# Side-chain swaps in an antibody Fv against a peptidase M15A domain

Target, a peptidase M15A C-terminal domain-containing protein: MLNKYFKRKEFACRCGCGTSTVDAELLQVVTDVREHFGVPVVITSGHRCAKHNANVGGAKNSMHLTGKAADIKVQGITPYRVWSYLTARYPNRYGIGSYQNFTHIDVRDGCARW

Starting Fv: VH: QVQLQESGPGLVKPSETLSLTCTVSGGSISARMVYWGWIRQPPGKGLEWIGSIYSGGYTIYNPSLKSRVTISVDTSKNQFSLKMNSMTAADTAVYYCARETLVLGASSTSRNSESFDYWGQGTLVTVSS VL: QSALTQPPSVSGAPGQRVAISCTGSSANIGELVSVHWYQQLPRTAPKLLIYGNSKRPSGVPDRFSGSQSGTSASLVITGLQPEDEADYFCQSEDSSTEAEVFGTGTKVTVL

Modelled complex:
Amino acid sequence: MLNKYFKRKEFACRCGCGTSTVDAELLQVVTDVREHFGVPVVITSGHRCAKHNANVGGAKNSMHLTGKAADIKVQGITPYRVWSYLTARYPNRYGIGSYQNFTHIDVRDGCARW
Amino acid sequence: QVQLQESGPGLVKPSETLSLTCTVSGGSISARMVYWGWIRQPPGKGLEWIGSIYSGGYTIYNPSLKSRVTISVDTSKNQFSLKMNSMTAADTAVYYCARETLVLGASSTSRNSESFDYWGQGTLVTVSS
Amino acid sequence: QSALTQPPSVSGAPGQRVAISCTGSSANIGELVSVHWYQQLPRTAPKLLIYGNSKRPSGVPDRFSGSQSGTSASLVITGLQPEDEADYFCQSEDSSTEAEVFGTGTKVTVL
């Protein structure tokens, strides 16, 4: 159990390699989302090993490769509303992307939006 | 509708390896956010979770059984399998396969959990010389 | 092996109410934050009866209800019927291992 909201298995690489790295700063940001919206958060993608990342079409230098990124769905909240909260909360930090079915958050050095 | 069916030998000699297969029909074993589990029940006793697998190969095992259990998946056959080494009479049980699905926590609860929403009919495995 | 504690048996006459408790038996299972319940009719596989503490799958009558408070959960059957005679199991998880854990089971007898 990582904290009261999240289990390590939720972030584990889906390919079966056994890798389940979760960066502490990432966990804190995802936990902030959970607390802010007060509803369940689904981790649709967490850590990805190099093989799995390639298989799902992930970027070669994806922050998922080091356990520093998560793709999340917040129950009853659109990906754009999650993106809006994160960008307002962390205006000069992190990579934050809005997709049709999920929001991407990563704890990179720097600031990226999409 | 998803259906699960166990297959394999009903009799295993002591110290030998149990090998069971679960065939999934009416749905894909590769369904996202779904795990596939093995549970056993000794005659007249309760349920014991053995382990679960995600279609990509990620496994979680009951710590008390982990040293002698392997669960694997064959997505091309829509099947997953259980191997359990070093069988003893204490391992005599009905073995079930089941689908393990995500249950979102209510706003009053802290975290998500998993339940077993579809079960196979079970297969009795007897360990006897 | 970790287990959730349930009474071995409960009984009631047709039309009566019975309640089945489910209690964490160790520090790692003590807080029951999400509990699922299964009905096992004689010589059949378990069937999901209640999930997420209190939700019913399609086809499960509303005389079955579940609740959770702290370290305990409860399954309540009202309007008890002869076909409710079965074994009932709760399920949750061990927080340290993330292992799935079932309760010890309760036999419901309809008098």
């Amino acid at each position: 159990m990582l904290n009261k909201y999240f289990k390590r298995k939720e972030f584990a690489c889906r390919c079966g390699c056994g890798t389940s790295t979760v960066d502490a700063e990432l966990l804190q940001v995802v936990t902030d989302v959970r607390e802010h919206f007060g509803v369940p958060v689904v981790i649709t993608s967490g850590h990805r090993c190099a093989k799995h990342n390639a298989n799902v079409g992930g970027a070669k230098n994806s922050m998922h490769l080091t356990g520093k990124a998560a793709d999340i769905k917040v129950q009853g909240i659109t990906p754009y509303r999650v993106w809006s909260y994160l960008t307002a909360r962390y205006p000069n930090r992190y990579g934050i992307g809005s997709y049709q079915n999920f929001t991407h958050i990563d704890v990179r050095d720097g600031c990226a939006r999409w | 509708q998803v259906q699960l069916q166990e297959s394999g030998p009903g009799l295993v000699k002591p110290s030998e390896t149990l090998s069971l297969t679960c065939t999934v029909s009416g749905g894909s074993i590769s369904a996202r956010m779904v795990y596939w589990g093995w549970i056993r029940q000794p005659p007249g006793k309760g349920l014991e979770w053995i382990g679960s697998i995600y279609s990509g190969g990620y496994t979680i095992y009951n710590p008390s059984l982990k040293s002698r259990v392997t669960i694997s998946v064959d997505t091309s056959k829509n099947q997953f399998s259980l191997k359990m080494n070093s069988m003893t009479a204490a391992d005599t049980a009905v073995y079930y396969c089941a689908r393990e699905t995500l249950v979102l926590g209510a706003s009053s609860t802290s975290r998500n959990s998993e339940s077993f929403d579809y079960w196979g009919q079970g297969t009795l495995v007897t360990v006897s010389s | 092996q970790s287990a959730l504690t349930q009474p071995p048996s409960v009984s009631g006459a047709p039309g009566q109410r019975v309640a089945i408790s489910c209690t964490g038996s160790s520090a790692n299972i003590g807080e029951l934050v999400s509990v699922h319940w299964y009905q096992q009719l004689p010589r059949t596989a378990p069937k999901l009866l209640i999930y997420g503490n209190s939700k019913r799958p399609s086809g499960v009558p509303d005389r079955f209800s579940g609740s959770q408070s702290g370290t305990s959960a409860s399954l309540v059957i009202t309007g008890l019927q002869p076909e409710d005679e079965a074994d009932y199991f709760c399920q949750s998880e061990d927080s340290s291992t993330e292992a799935e854990v079932f309760g010890t089971g309760t036999k419901v007898t309809v008098l």

The site comprised mainly the target's N-terminal stretch, including the basic Lys7, Lys9 and Arg14, and a patch around Pro40 and Val42. Each chain is numbered sequentially; residues labelled heavy or light belong to the antibody. All structures and outcomes here are model predictions, with no experimental test behind them.

## Round 1: heavy Gly56Lys/Gly105Asp, light Ser95Phe

Heavy Gly56 grazed target Arg14 to Gly16, heavy Gly105 brushed target Pro40, and light Ser95 shared a backbone hydrogen bond with target Met1. The predicted binding verdict: much worsened. No reliable complex emerged, perhaps because the larger side chains lacked room.

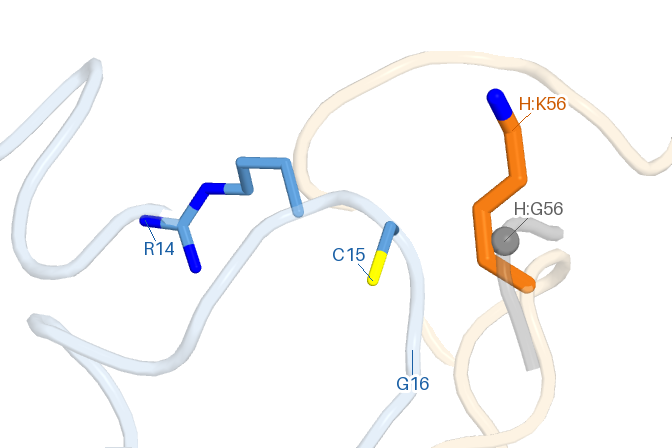
Heavy Gly56Lys by target Arg14, Cys15 and Gly16, with the old side chain gray, the new orange and target residues blue. Dashes in these pictures mark polar contacts in a single prediction; the discussion ignores those that don't recur across predictions.

## Round 2: heavy Gly56Thr/Tyr58Glu/Ser113Ala

Besides heavy Gly56, these swaps replaced heavy Tyr58, which lay against target Lys9 and Ala12, and heavy Ser113, which skimmed target Lys7. With them, the target was predicted to be held far more weakly. The placement was uncertain, and losing the aromatic ring may have contributed.

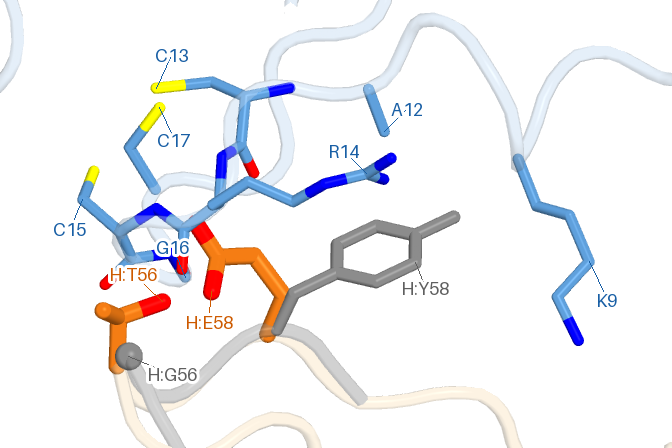
Heavy Gly56Thr/Tyr58Glu, overlaid on the earlier pose, by target Lys9 and Ala12 to Cys17.

## Round 3: heavy Gly56Asp/Leu102Tyr/Ser110Ala/Arg111Asn

Alongside heavy Gly56, this round changed heavy Leu102, resting on target Val42, heavy Ser110, near target Arg34, and heavy Arg111, against target Met1 and Tyr5. In short, much worse binding was expected. No dependable pose formed. A third failure involving heavy Gly56 suggested a need for glycine, though that swap never came alone.

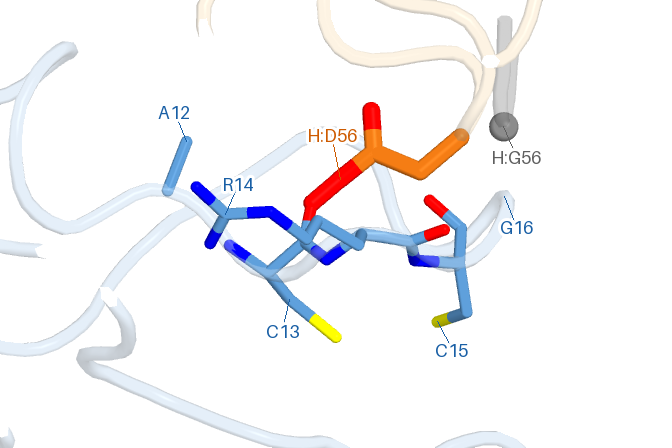
Heavy Gly56Asp by target Ala12 to Gly16.

## Round 4: heavy Tyr54Phe/Ile60Phe, light Glu93Asp

Heavy Tyr54 leaned on target Arg14, heavy Ile60 touched target Lys9, and light Glu93 formed a salt bridge with target Lys7. Making these swaps sent predicted binding sharply down. The complex was unresolved; the shorter aspartate possibly fell short of the lysine.

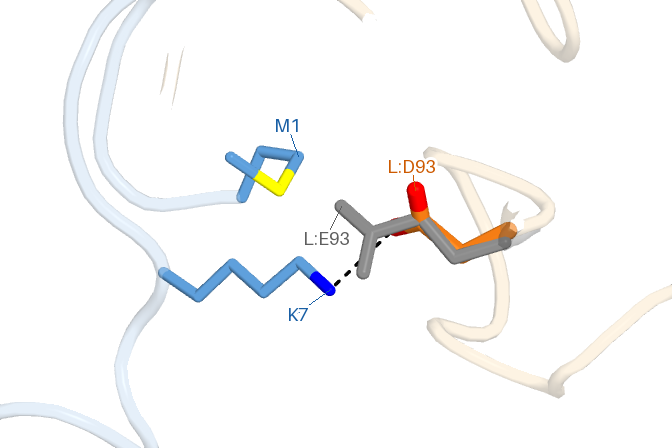
Light Glu93Asp by target Met1 and Lys7.

## Round 5: heavy Tyr54Phe/Ile60Val/Asn112Tyr/Glu114Tyr

Heavy positions 54 and 60 changed again, joined by heavy Asn112, hydrogen-bonded to target Lys7 and Val41, and heavy Glu114, salt-bridged to target Lys7 and Lys9. The computed verdict was a large loss of binding. With no trustworthy pose, the cause could not be assigned.

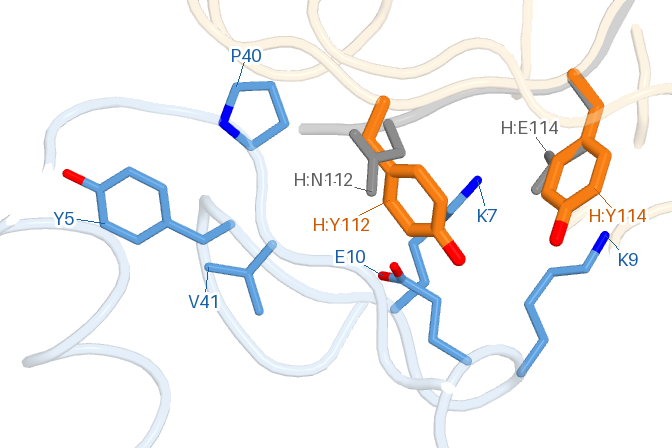
Heavy Asn112Tyr/Glu114Tyr, overlaid on the earlier pose, by target Lys7, Lys9, Glu10 and Val41.

## Round 6: heavy Gly57Ile/Ile60Thr/Leu104Glu

Heavy Gly57 grazed target Arg14 to Gly16, heavy Ile60 met target Lys9, and heavy Leu104 covered target Pro40 and Gln75. If adopted, the swaps were expected to loosen the hold greatly. Docking was unreliable, and a charge probably suited the proline surface less well than leucine.

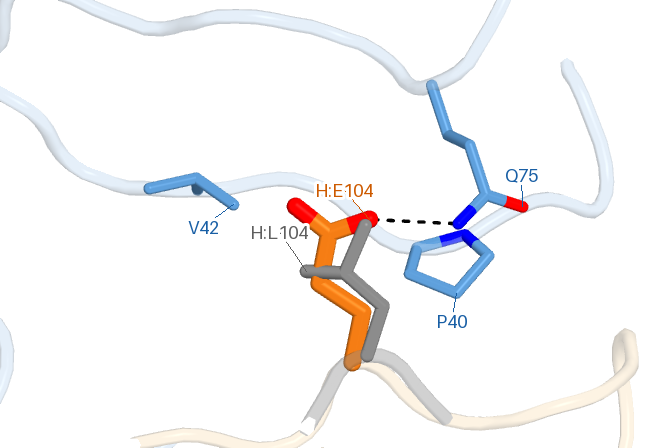
Heavy Leu104Glu by target Pro40, Val42 and Gln75.

## Round 7: heavy Tyr35Gln/Tyr54Phe/Glu114Tyr

Heavy Tyr35 and Glu114 both engaged target Lys9, while heavy Tyr54 met target Arg14. The short version: likely far worse binding. No convincing complex formed, possibly because two partners of the same lysine changed together.

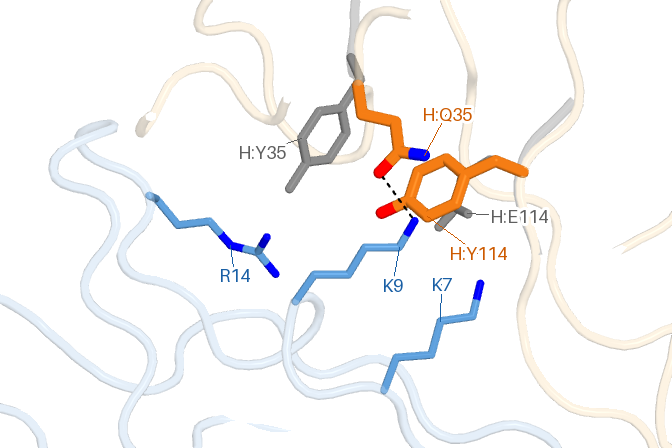
Heavy Tyr35Gln/Glu114Tyr by target Lys7, Lys9 and Arg14.

## Round 8: heavy Tyr54Asn/Ile60Asp, light Glu98Asp

Heavy Tyr54 and Ile60 lay against target Arg14 and Lys9, respectively, and light Glu98 hydrogen-bonded to the backbone of target Met1, Arg8 and Lys9. With these swaps, predicted binding went up, and the variant became the working design.

Heavy Asp60 formed a salt bridge with target Lys9, while light Asp98 kept only the Met1 hydrogen bond. Heavy Asn54, Ser55, Gly56 and Tyr35 gained hydrogen bonds to the backbone of target Cys13, Arg14, Gly18 and Lys9, respectively. Charge pairing and a closer-fitting CDR-H2 loop plausibly both helped, although no swap was isolated.

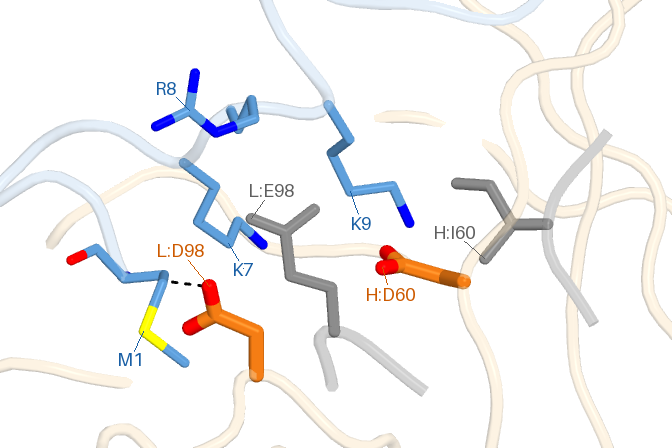
Light Glu98Asp and heavy Ile60Asp by target Met1, Lys7, Arg8 and Lys9.

## Round 9: heavy Tyr35Phe/Gly57Leu/Ser108Ile/Ser110Arg

Heavy Tyr35 hydrogen-bonded to target Lys9, heavy Gly57 skimmed target Gly18, and the backbones of heavy Ser108 and Ser110 bonded to target Arg34. The modelled verdict: binding worsened.

The Arg34 bonds survived, and heavy Leu57 and Ile108 reached target Gly16 and Gly38. However, heavy Phe35, lacking a hydroxyl, lost its hydrogen bond, and heavy residues 54 to 56 lost theirs to target Cys13 and Arg14. These losses apparently outweighed the added packing.

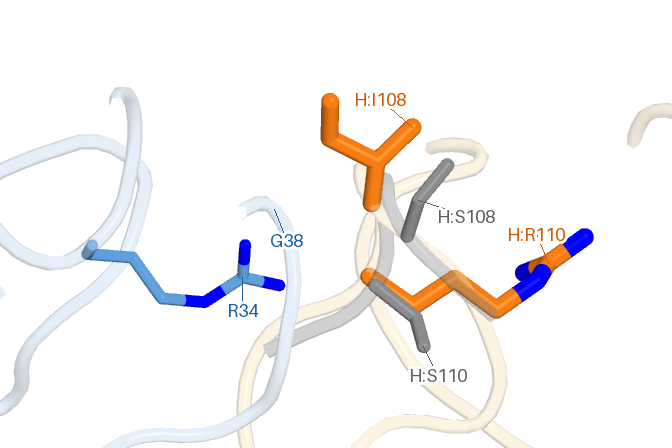
Heavy Ser108Ile/Ser110Arg by target Arg34 and Gly38.

## Round 10: heavy Tyr35Trp/Ser55Trp, light Asp98Glu

Heavy Tyr35, heavy Ser55 and light Asp98 hydrogen-bonded to the backbone of target Lys9, Arg14 and Met1, respectively. Their replacement was predicted to weaken the hold severely. No credible pose remained. Since the starting design had accommodated light Glu98, the bulky tryptophans were the likelier cause.

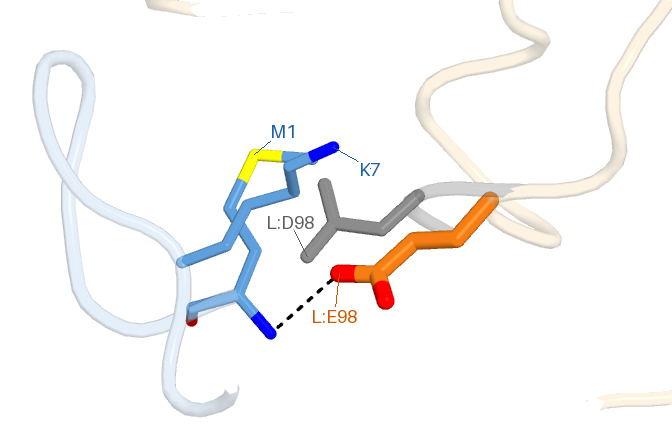
Light Asp98Glu by target Met1 and Lys7.

## Round 11: heavy Arg32Ala/Gly105Ile/Asn112Leu, light Asp98Arg

Heavy Arg32 brushed target Arg14 and Thr44, and heavy Gly105 target Pro40. Heavy Asn112 bonded to target Lys7 and Val41, and light Asp98 touched target Met1 and Lys7. In brief, far poorer binding was predicted. The pose was indeterminate; leucine's side chain cannot hydrogen-bond, and arginine may have repelled target Lys7.

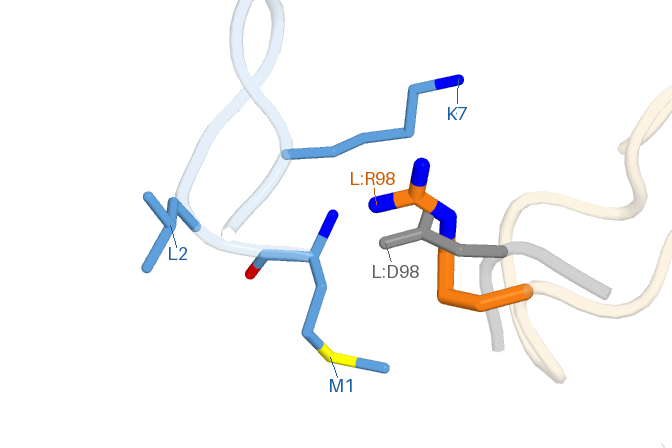
Light Asp98Arg, overlaid on the earlier pose, by target Met1, Leu2 and Lys7.

## Round 12: heavy Gly105Asp/Ser107Gly, light Ser95Trp

Heavy Gly105, heavy Ser107 and light Ser95 made only glancing contact with target Pro40, Arg34 and Met1, respectively. Swapping them lowered computed binding steeply. No reliable complex formed, hinting that a marginal contact need not mean spare room.

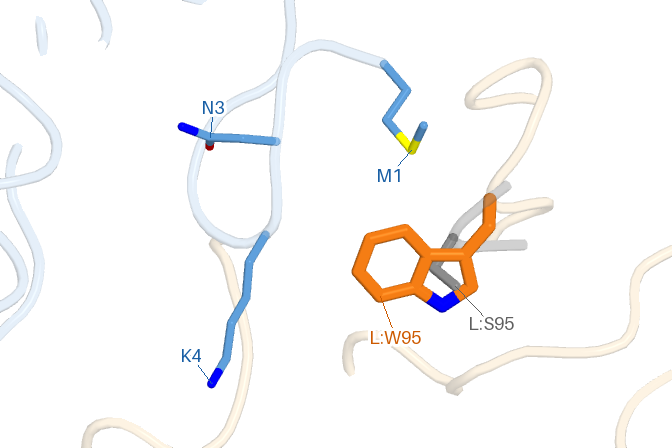
Light Ser95Trp by target Met1, Asn3 and Lys4.

## Round 13: heavy Gly56Tyr/Asp60Arg/Arg111Lys

Heavy Gly56 shared backbone hydrogen bonds with target Arg14 and Gly18, heavy Asp60 paired with target Lys9, and heavy Arg111 lay along target Tyr5 and Lys7. The predicted verdict on binding: greatly worsened. The placement was unreliable, consistent with crowding at heavy 56 or charge repulsion at heavy 60.

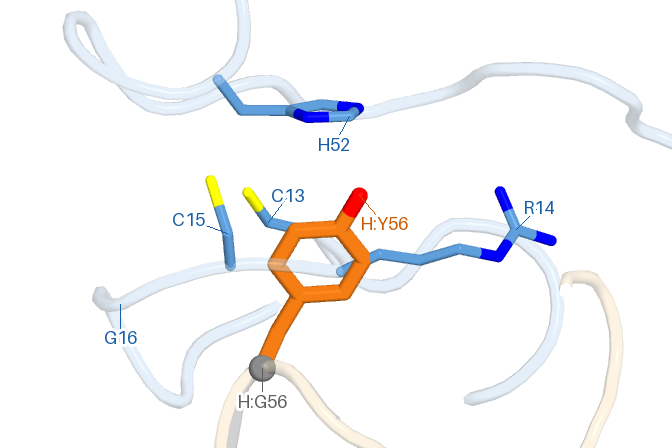
Heavy Gly56Tyr, overlaid on the earlier pose, by target Cys13 to Gly16 and His52.

## Round 14: heavy Arg32Trp/Ser107Asn/Ser110Gln/Glu114Tyr

Heavy Arg32 grazed target Arg14 and Thr44, heavy Ser107 and Ser110 bordered target Arg34, and heavy Glu114 bridged target Lys7 and Lys9. With these swaps, the target was predicted to be held more tightly, making this the new working design.

Heavy Trp32 settled against target Arg14 and Thr44, and heavy Tyr114 against target Lys7, Lys9 and Glu10. Light Glu100 gained a salt bridge to target Lys9, and heavy Asn112 a hydrogen bond to target Glu10. The swaps beside target Arg34 left contacts unchanged. Aromatic packing and the replacement salt bridge may have offset the lost pairings. Heavy Glu114Tyr had also appeared in two failed rounds, so its companions seemed to matter.

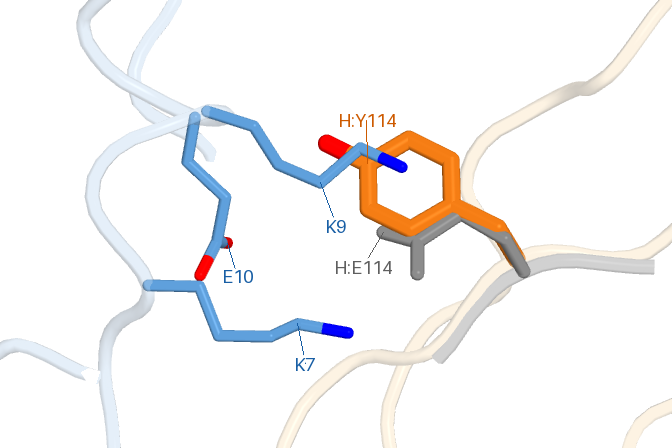
Heavy Glu114Tyr by target Lys7, Lys9 and Glu10.

## Round 15: heavy Trp32Ala/Met33Phe/Asp60Tyr/Thr109Leu

Heavy Trp32 covered target Arg14 and Thr44, and heavy Asp60 paired with target Lys9. Heavy Met33 skimmed target Arg14 and Val42 to Thr44, and heavy Thr109 target Tyr5 and Arg34. The short version: likely no real change in binding, so the working design stayed.

Heavy Ala32 gave up the packing, but heavy Phe33 covered target Val42 and Thr44, perhaps compensating. Heavy Tyr60 hydrogen-bonded to target Lys9, suggesting that a salt bridge there was not essential.

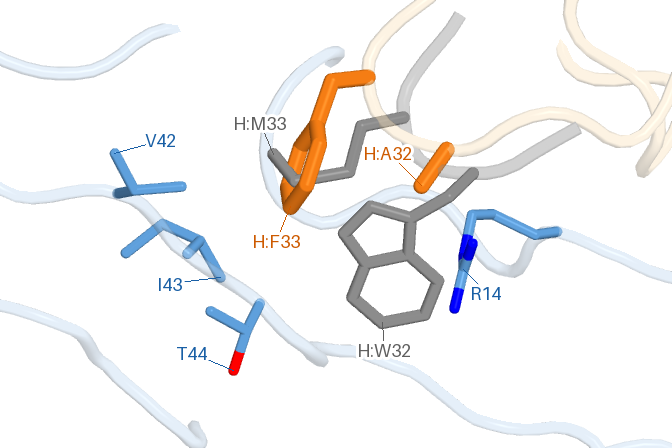
Heavy Trp32Ala/Met33Phe by target Arg14, Val42, Ile43 and Thr44.

## Round 16: heavy Trp32Thr/Ser55Trp, light Leu32Gln/Asp98Val

Heavy Trp32 and Ser55 both engaged target Arg14, light Leu32 rested on target Lys4, and light Asp98 bonded to target Met1. Making these swaps drove predicted binding far down.

Heavy Thr32 lost steady contact, and light Gln32 only grazed target Lys4. Heavy Trp55 and light Val98 touched target Arg14 and Met1 without the former hydrogen bonds. The accumulated losses probably explained the decline.

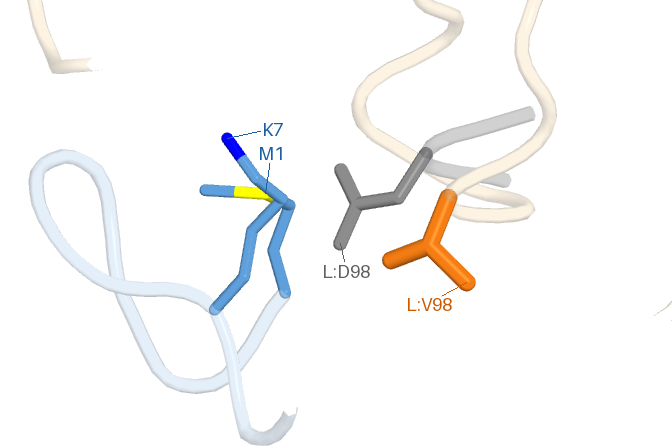
Light Asp98Val by target Met1 and Lys7.

## The resulting design and what the target favors

The best design combined rounds 8 and 14: heavy Arg32Trp/Tyr54Asn/Ile60Asp/Ser107Asn/Ser110Gln/Glu114Tyr and light Glu98Asp. It was predicted to bind far better than the start, with moderate confidence in its interface.

Final Fv: VH: QVQLQESGPGLVKPSETLSLTCTVSGGSISAWMVYWGWIRQPPGKGLEWIGSINSGGYTDYNPSLKSRVTISVDTSKNQFSLKMNSMTAADTAVYYCARETLVLGANSTQRNSYSFDYWGQGTLVTVSS VL: QSALTQPPSVSGAPGQRVAISCTGSSANIGELVSVHWYQQLPRTAPKLLIYGNSKRPSGVPDRFSGSQSGTSASLVITGLQPEDEADYFCQSEDSSTDAEVFGTGTKVTVL

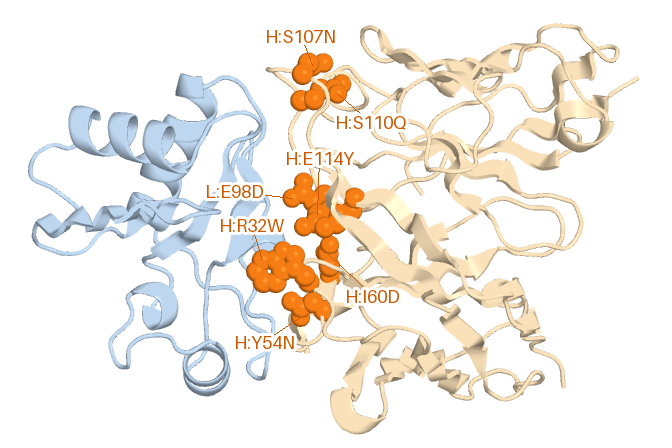
The final complex, with the target pale blue, the binder pale orange and changed side chains as orange spheres.

The predictions favored surrounding target Lys7 and Lys9 with acids (heavy Asp60 and Glu100, light Glu93 and Glu100) and tyrosines (heavy 35, 58 and 114). Along target Cys13 to Gly18, they favored small residues that hydrogen-bond to backbone: heavy Asn54, Ser55 and Gly56. Elsewhere, the preferred interface had an aromatic at heavy 32 or 33 over target Thr44, leucines at heavy 102 and 104 over target Val42 and Pro40, and polar heavy Asn112 and light Asp98.

The models disfavored variants that enlarged heavy 55 to 57, heavy 105 or light 95, removed heavy Tyr35, or put arginine at heavy 60 or light 98, beside the target lysines. Because swaps always came in groups, each of these preferences remains an inference.